The target is the HicB-like antitoxin of toxin-antitoxin system domain-containing protein.

Target sequence: MTQFVYPAMLTADEKDGGFVVTFRDLPEAITQGNSWEEALNEAADCLEEAIALRIDDRLEIPQPSQPKNQEYLVAVPAQTAIKATLYLAMREKGISKAQLASTLNIHEKEVRRILDPHHATKLSTMERTLGVLGQRIELQITAK

Starting binder: MPKNGKNLTDKEKEDYIEELLEVVKTGENLSEYIKNAKEVKKTTDDPEFKKQLSKIKLMMQLLKFGQKEVFKILFMK

Backbone model:
Amino acid sequence: MTQFVYPAMLTADEKDGGFVVTFRDLPEAITQGNSWEEALNEAADCLEEAIALRIDDRLEIPQPSQPKNQEYLVAVPAQTAIKATLYLAMREKGISKAQLASTLNIHEKEVRRILDPHHATKLSTMERTLGVLGQRIELQITAK
Amino acid sequence: MPKNGKNLTDKEKEDYIEELLEVVKTGENLSEYIKNAKEVKKTTDDPEFKKQLSKIKLMMQLLKFGQKEVFKILFMK
Repeated sequence: MTQFVYPAMLTADEKDGGFVVTFRDLPEAITQGNSWEEALNEAADCLEEAIALRIDDRLEIPQPSQPKNQEYLVAVPAQTAIKATLYLAMREKGISKAQLASTLNIHEKEVRRILDPHHATKLSTMERTLGVLGQRIELQITAK
Repeated sequence: MPKNGKNLTDKEKEDYIEELLEVVKTGENLSEYIKNAKEVKKTTDDPEFKKQLSKIKLMMQLLKFGQKEVFKILFMK
């Protein structure tokens, strides 16, 4: 089960202060914050952008590694995580956009919007789309 | 450079993208442009413009932190 929660390393930035954030699973996700809290907020944003780029360019999305000591788990923001799930499900099952449009009884143009990580999509629409792909959202709320 | 992504014309969006790509080429003022691009992306409702901004913001972040090998792998053929 893909969980879209990735381990991050926060390293003190002796030159500029604050913390540099890196993700060993997604080396393009690198950022910095002036405090611990700011660095974690920037980490989520940068992780989201890295995931969106991989969707845009039809690249592999690596599964999250198990965290090592001193790593902190950072979740991909929910909408992007769901769109990544849709992307991976269609890729794995070989389902085309036209086929998905037909099953959902919507225009292929709307399917492109649903699948676009840069386009806002209602949660109900994403749930219905996942349902067609044989998947269901189950929420887990975790303490920070 | 614009204050945010609201009410930008297509020409203004194109000009901003060209400006950001010049920053990628020179590597100068990366922190300022990264901050500005974050605000522009947050406030625009244009998905194609958001896609372009996301990609260039990642490029600028990699350059800022000296990740030239990752940059080459992801953005150069």

All structures and binding outcomes here are predictions from modelled complexes, and none has been measured.

## Design 1

In this model, p.Lys57Tyr + p.Phe75Tyr appears to leave the binder far worse at binding, so the starting sequence remains the incumbent, the best design so far. Binder Lys57 forms salt bridges with target Asp45 and Glu49, and binder Phe75 rests against target Leu53. Both tyrosines only graze the target, and either mutation could be responsible.

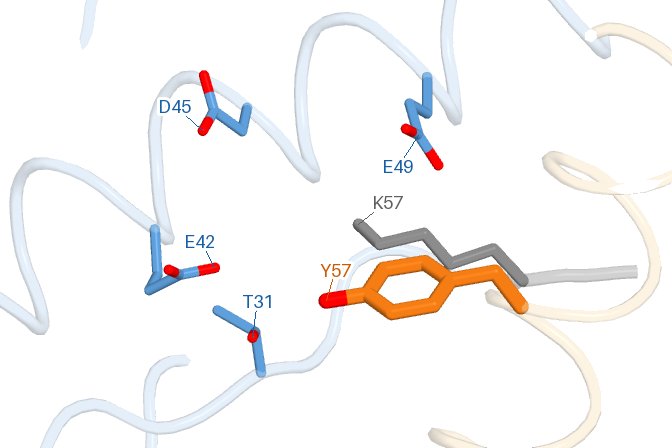
The p.Lys57Tyr site, with the old side chain in gray, the new one in orange, and target Thr31, Glu42, Asp45 and Glu49 in blue. Dashes in these pictures mark polar contacts in a single prediction; some don't hold up in repeat predictions, and the text doesn't count them.

## Design 2

Note that p.Lys57Asn + p.Val70Asp is expected to weaken the complex. The binder's neutral Asn57 loses the lysine's salt bridges. Binder Val70 lies against target Pro27 and Glu28, whereas Asp70 keeps only the proline. An acid may be unwelcome beside a glutamate, though the pairing leaves its share unclear.

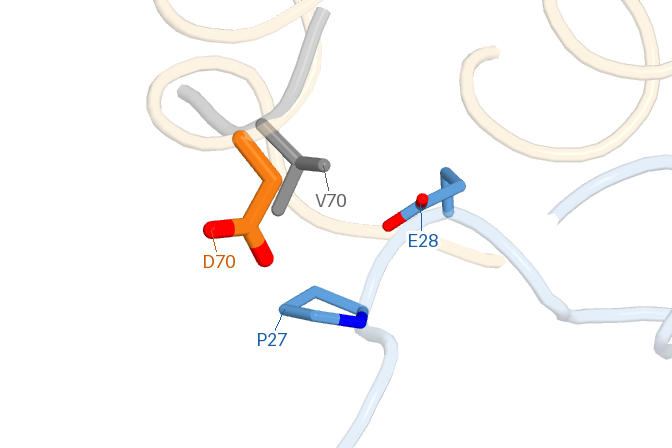
Binder p.Val70Asp beside target Pro27 and Glu28.

## Design 3

Per the model, p.Lys51Asn + p.Leu62Ala probably impairs recognition of the target. Binder Lys51 leans on target Asp56 and His118, and Asn51 hydrogen-bonds to both but lacks the positive charge. Binder Ala62 gives up the leucine's contact with target Glu28. Binder Leu58 and Phe75 also leave target Leu53, suggesting a wider loosening of the packing.

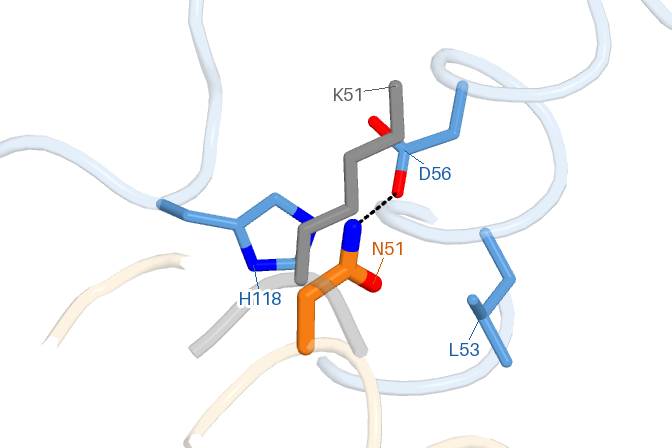
Binder p.Lys51Asn with target Leu53, Asp56 and His118.

## Design 4

The p.Leu58Phe + p.Leu74Ala change seems to do little to predicted binding, and the incumbent stays. Binder Leu58 touches target Glu49 and Leu53, and the larger ring also reaches Ala29, Cys46 and Ala50. Meanwhile, binder Ala74 nearly loses the leucine's contact with target Glu28. A gain may offset a loss, or both mutations may matter little.

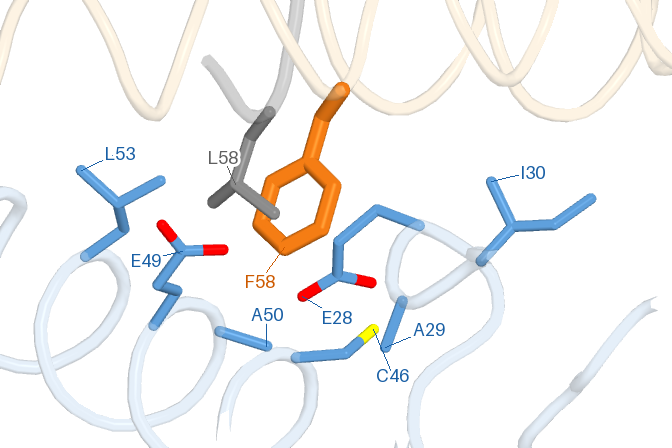
Binder p.Leu58Phe among target Ala29, Cys46, Glu49, Ala50 and Leu53.

## Design 5

In this model, p.Leu58His appears to make binding much worse. The histidine keeps target Leu53, exchanges Glu49 for Glu28 and Ala50, and hydrogen-bonds to the Glu28 backbone. Burying a polar ring means stripping away its water, and the new bond plausibly fails to repay that cost.

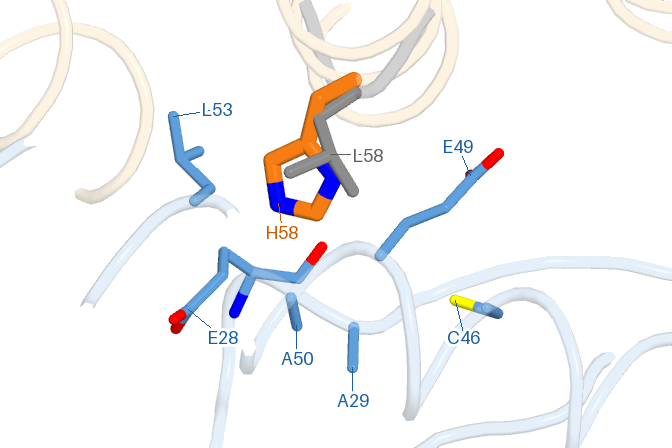
Binder p.Leu58His among target Glu28, Glu49, Ala50 and Leu53.

## Design 6

The pair p.Lys57Phe + p.Gln61Ile is expected to weaken the complex. Binder Phe57 loses the salt bridges and hardly meets the target. Binder Ile61 replaces the glutamine's hydrogen bond to target Thr31 with packing along Ile30, Thr31 and Gln32. The whole binder shifts, and its Leu58 comes away from target Glu49 and Leu53, so the cost may extend beyond the mutated sites.

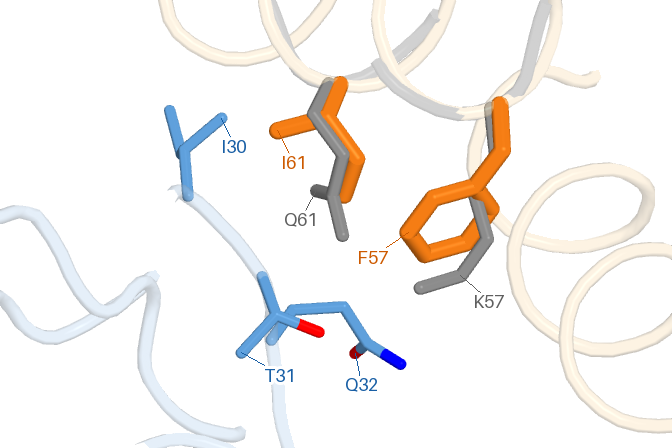
Binder p.Lys57Phe + p.Gln61Ile near target Ile30, Thr31 and Gln32, with the old binder laid onto the new pose.

## Design 7

Per the model, p.Leu74Phe probably enhances recognition, and this design becomes the incumbent. Leu74, on the binder's fourth helix, touches target Glu28. Phenylalanine keeps that contact and reaches target Arg54, presumably because its broad face can cover the carbon stems of both side chains. Elsewhere, binder Lys38 gains a hydrogen bond to the backbone of target Gln32, and binder Lys41 a salt bridge with target Asp45.

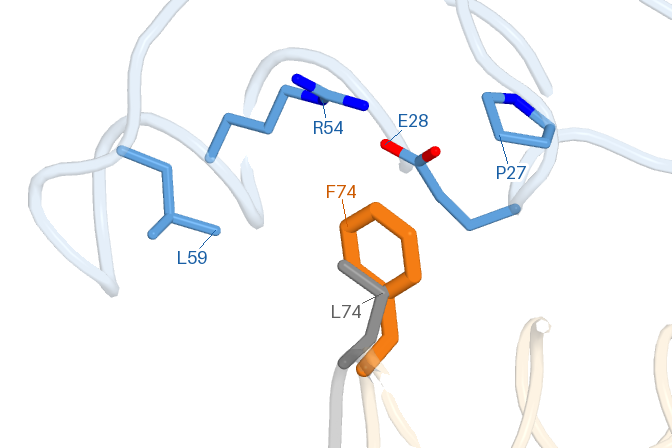
Binder p.Leu74Phe with target Pro27, Glu28, Arg54 and Leu59.

## Design 8

The p.Lys51Ala + p.Leu58Phe change seems to hurt predicted binding badly, compared with the new incumbent. Binder Ala51 retains target His118 but loses Asp56, while binder Phe58 adds target Glu28, Cys46 and Ala50 to the leucine's contacts. Since design 4 tolerates this ring, suspicion falls on the missing lysine, although the backgrounds differ and neither mutation is isolated.

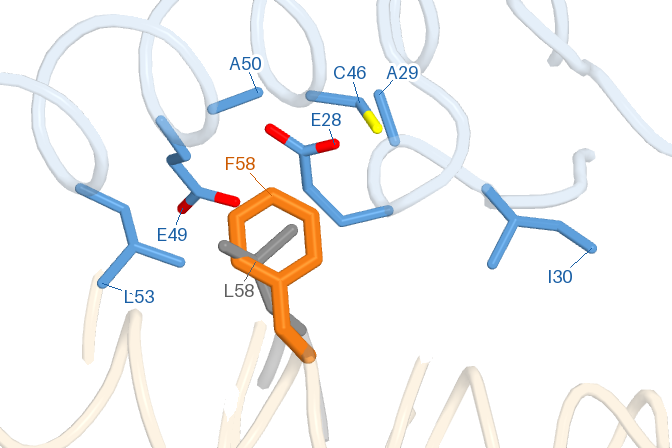
Binder p.Leu58Phe with target Glu28, Cys46, Glu49, Ala50 and Leu53.

## Design 9

In this model, p.Leu58Trp + p.Phe74Ala appears to leave a far poorer binder. Binder Trp58 keeps target Leu53, loses Glu49 and hydrogen-bonds to the Glu28 backbone, much as histidine does. Binder Ala74 abandons target Glu28 and Arg54. Too much bulk at one site and too little at the other may both contribute.

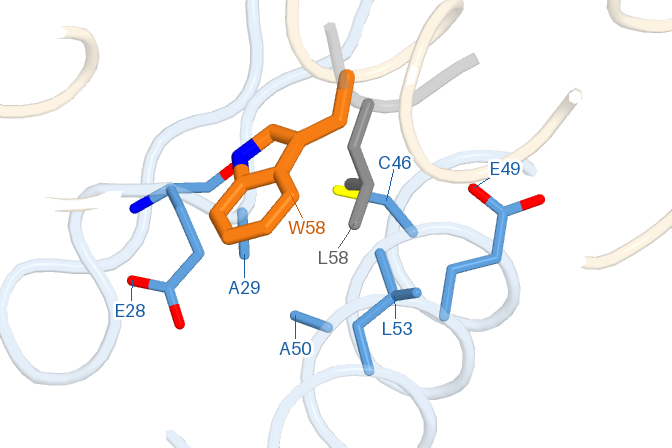
Binder p.Leu58Trp near target Glu28, Glu49 and Leu53.

## Design 10

Note that p.Lys41Ala + p.Lys64Glu is expected to loosen the complex. In the incumbent, Lys41 on the second helix pairs with target Asp45 and Glu49, and Lys64 on the third pairs with target Asp16. Neither replacement holds a lasting contact. The likely cost is a poorer charge match to this acidic surface.

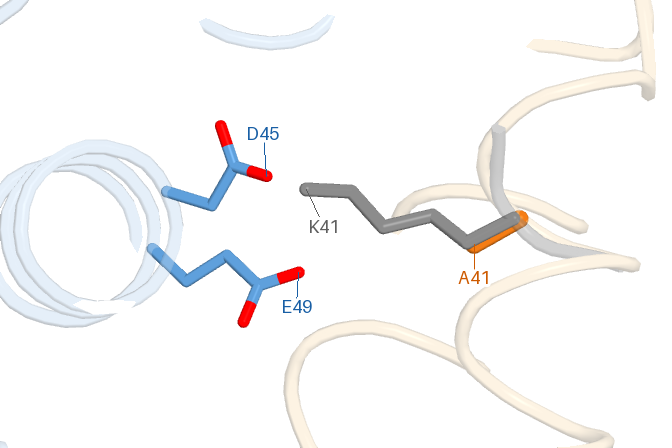
Binder p.Lys41Ala opposite target Asp45 and Glu49.

## Design 11

Per the model, p.Lys38Asn + p.Val70Arg probably impairs recognition. Binder Lys38 has a salt bridge with target Glu42 and a hydrogen bond to the Gln32 backbone, and the shorter asparagine makes neither. Binder Arg70 hydrogen-bonds to the backbone of target Pro27 but loses the valine's contact with Glu28. Placing a positive charge near an acid does not guarantee a salt bridge.

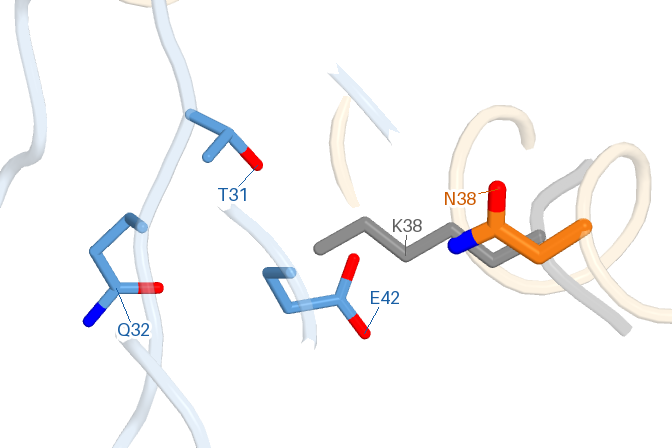
Binder p.Lys38Asn with target Thr31, Gln32 and Glu42.

## Design 12

The p.Leu62Phe change seems to hurt modelled binding. At this site on the binder's third helix, both residues touch target Glu28 and Ile30, so the direct contacts do not explain the result. Nearby, binder Gln61 loses its packing against target Ile30, and binder Ser54 leaves target Glu49, hinting that the ring displaces its neighbours.

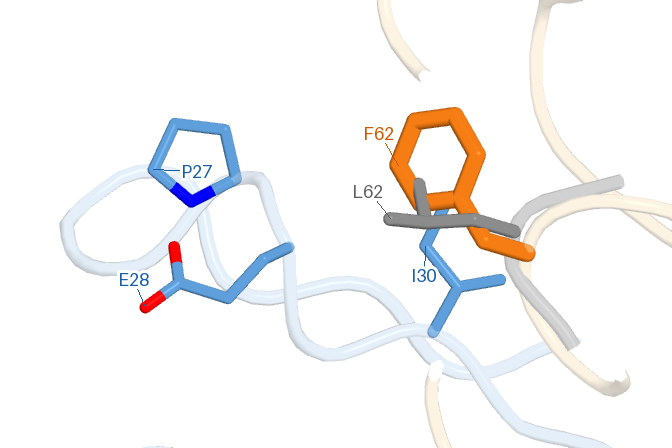
Binder p.Leu62Phe beside target Pro27, Glu28 and Ile30.

## Design 13

In this model, p.Lys55Arg + p.Lys57Leu appears to improve binding, and both mutations join p.Leu74Phe in the incumbent. Binder Arg55 preserves the lysine's contact with target Leu53 and adds a salt bridge to target Asp57. Binder Leu57 surrenders the salt bridges to target Asp45 and Glu49 but still lies against Glu49, so those bridges are dispensable here. Arginine's reach, leucine's packing or both could account for the gain.

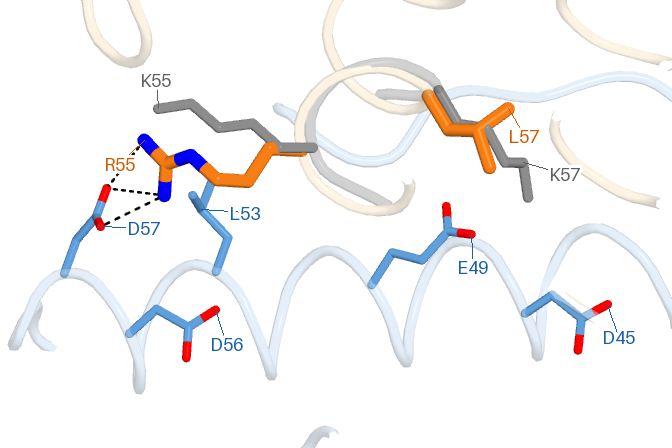
Binder p.Lys55Arg + p.Lys57Leu with target Asp45, Glu49, Leu53 and Asp57.

## Design 14

The pair p.Pro47Asn + p.Phe75Leu is expected to weaken the complex severely. Binder Pro47 sits against target His118 and His119, whereas asparagine merely brushes His118. Binder Leu75 fails to maintain the phenylalanine's contact with target Leu53. Design 1 also replaces Phe75 and fares badly, which suggests that this ring matters, though it never changes alone.

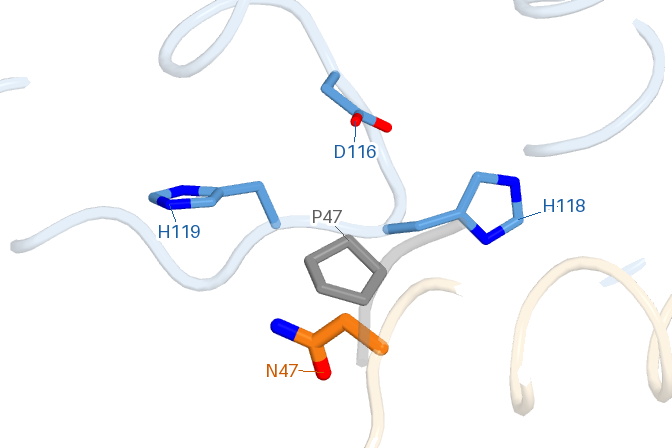
Binder p.Pro47Asn near target Asp116, His118 and His119.

## Design 15

Per the model, p.Lys51Glu probably impairs recognition greatly. The glutamate touches target Asp56 and His118, just as the lysine does, but now brings a negative charge close to the aspartate. Repulsion in place of attraction is the likely cause, consistent with the setbacks in designs 3 and 8, which also remove this lysine.

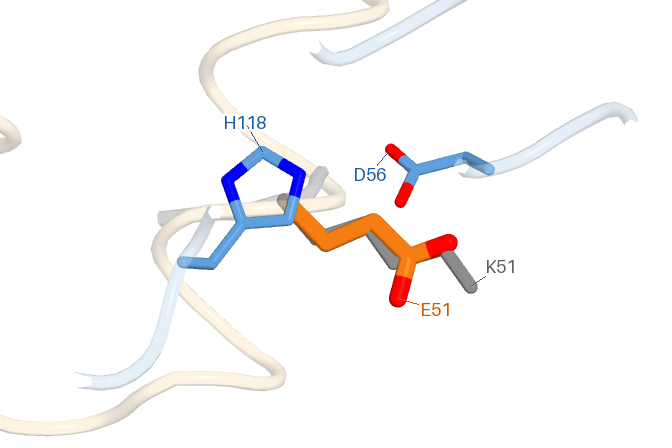
Binder p.Lys51Glu beside target Asp56 and His118.

## Design 16

The p.Leu62Arg change seems to hurt predicted binding a great deal. Arginine keeps target Ile30 and hydrogen-bonds to the Pro27 backbone, but loses the leucine's contact with Glu28. Binder Val70 also parts from target Pro27. Together with design 12, this suggests that the site suits a nonpolar side chain of moderate size.

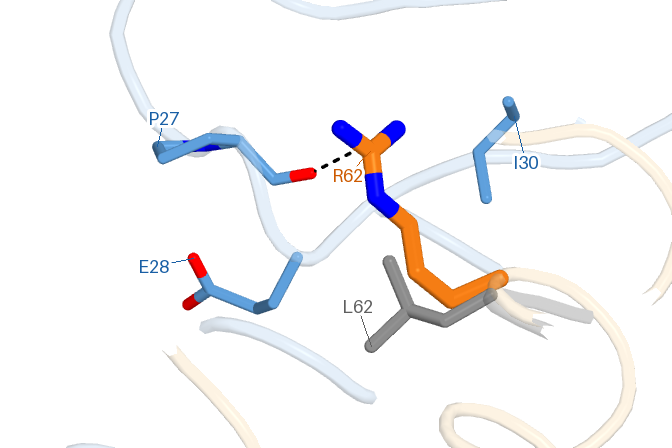
Binder p.Leu62Arg with target Pro27, Glu28 and Ile30.

## Design 17

In this model, p.Gln67Lys appears to leave binding no better or worse, and it is not retained. Gln67, in a binder loop, only skims target Ile30. Lysine settles against that residue but finds no salt bridge, so the added contact may be too peripheral to matter.

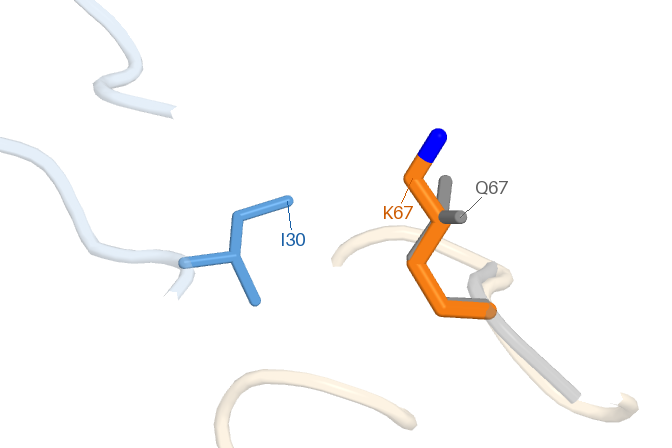
Binder p.Gln67Lys next to target Ile30.

## What the target favors

The best design is design 13, which carries p.Lys55Arg + p.Lys57Leu + p.Leu74Phe. It is predicted to bind far better than the starting sequence, and its interface is modelled with confidence.

Final binder: MPKNGKNLTDKEKEDYIEELLEVVKTGENLSEYIKNAKEVKKTTDDPEFKKQLSRILLMMQLLKFGQKEVFKIFFMK

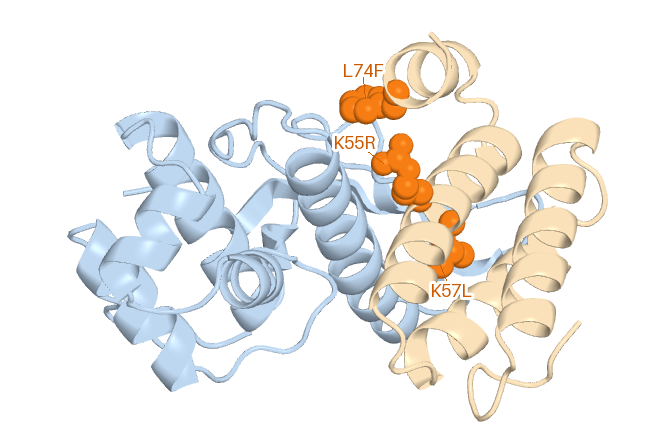
The final complex, with the target in pale blue, the binder in pale orange, and side chains that differ from the start as orange spheres.

The predictions favor a nonpolar core on the binder's third and fourth helices. Leucine suits position 58, against target Glu49, Ala50 and Leu53, and position 62, against target Glu28 and Ile30. Phenylalanine at 74, which ends up touching target Glu28, Leu53, Arg54 and Leu59, is the only improvement traced to a single mutation. Paired mutations also support keeping binder Pro47, Val70 and Phe75. Binder Phe65 covers the target's strands but is never varied.

Around this core, the predictions favor positive side chains facing the target's acids: binder Lys38 at Glu42, Lys41 at Glu49, Lys51 at Asp56 and Arg55 at Asp57. Binder Gln61 supplies a hydrogen bond to target Thr31, and binder position 57 can be leucine, at least alongside Arg55. They most clearly disfavor an acid at binder position 51, histidine at 58, and phenylalanine or arginine at 62, even where the replacement brings a new hydrogen bond.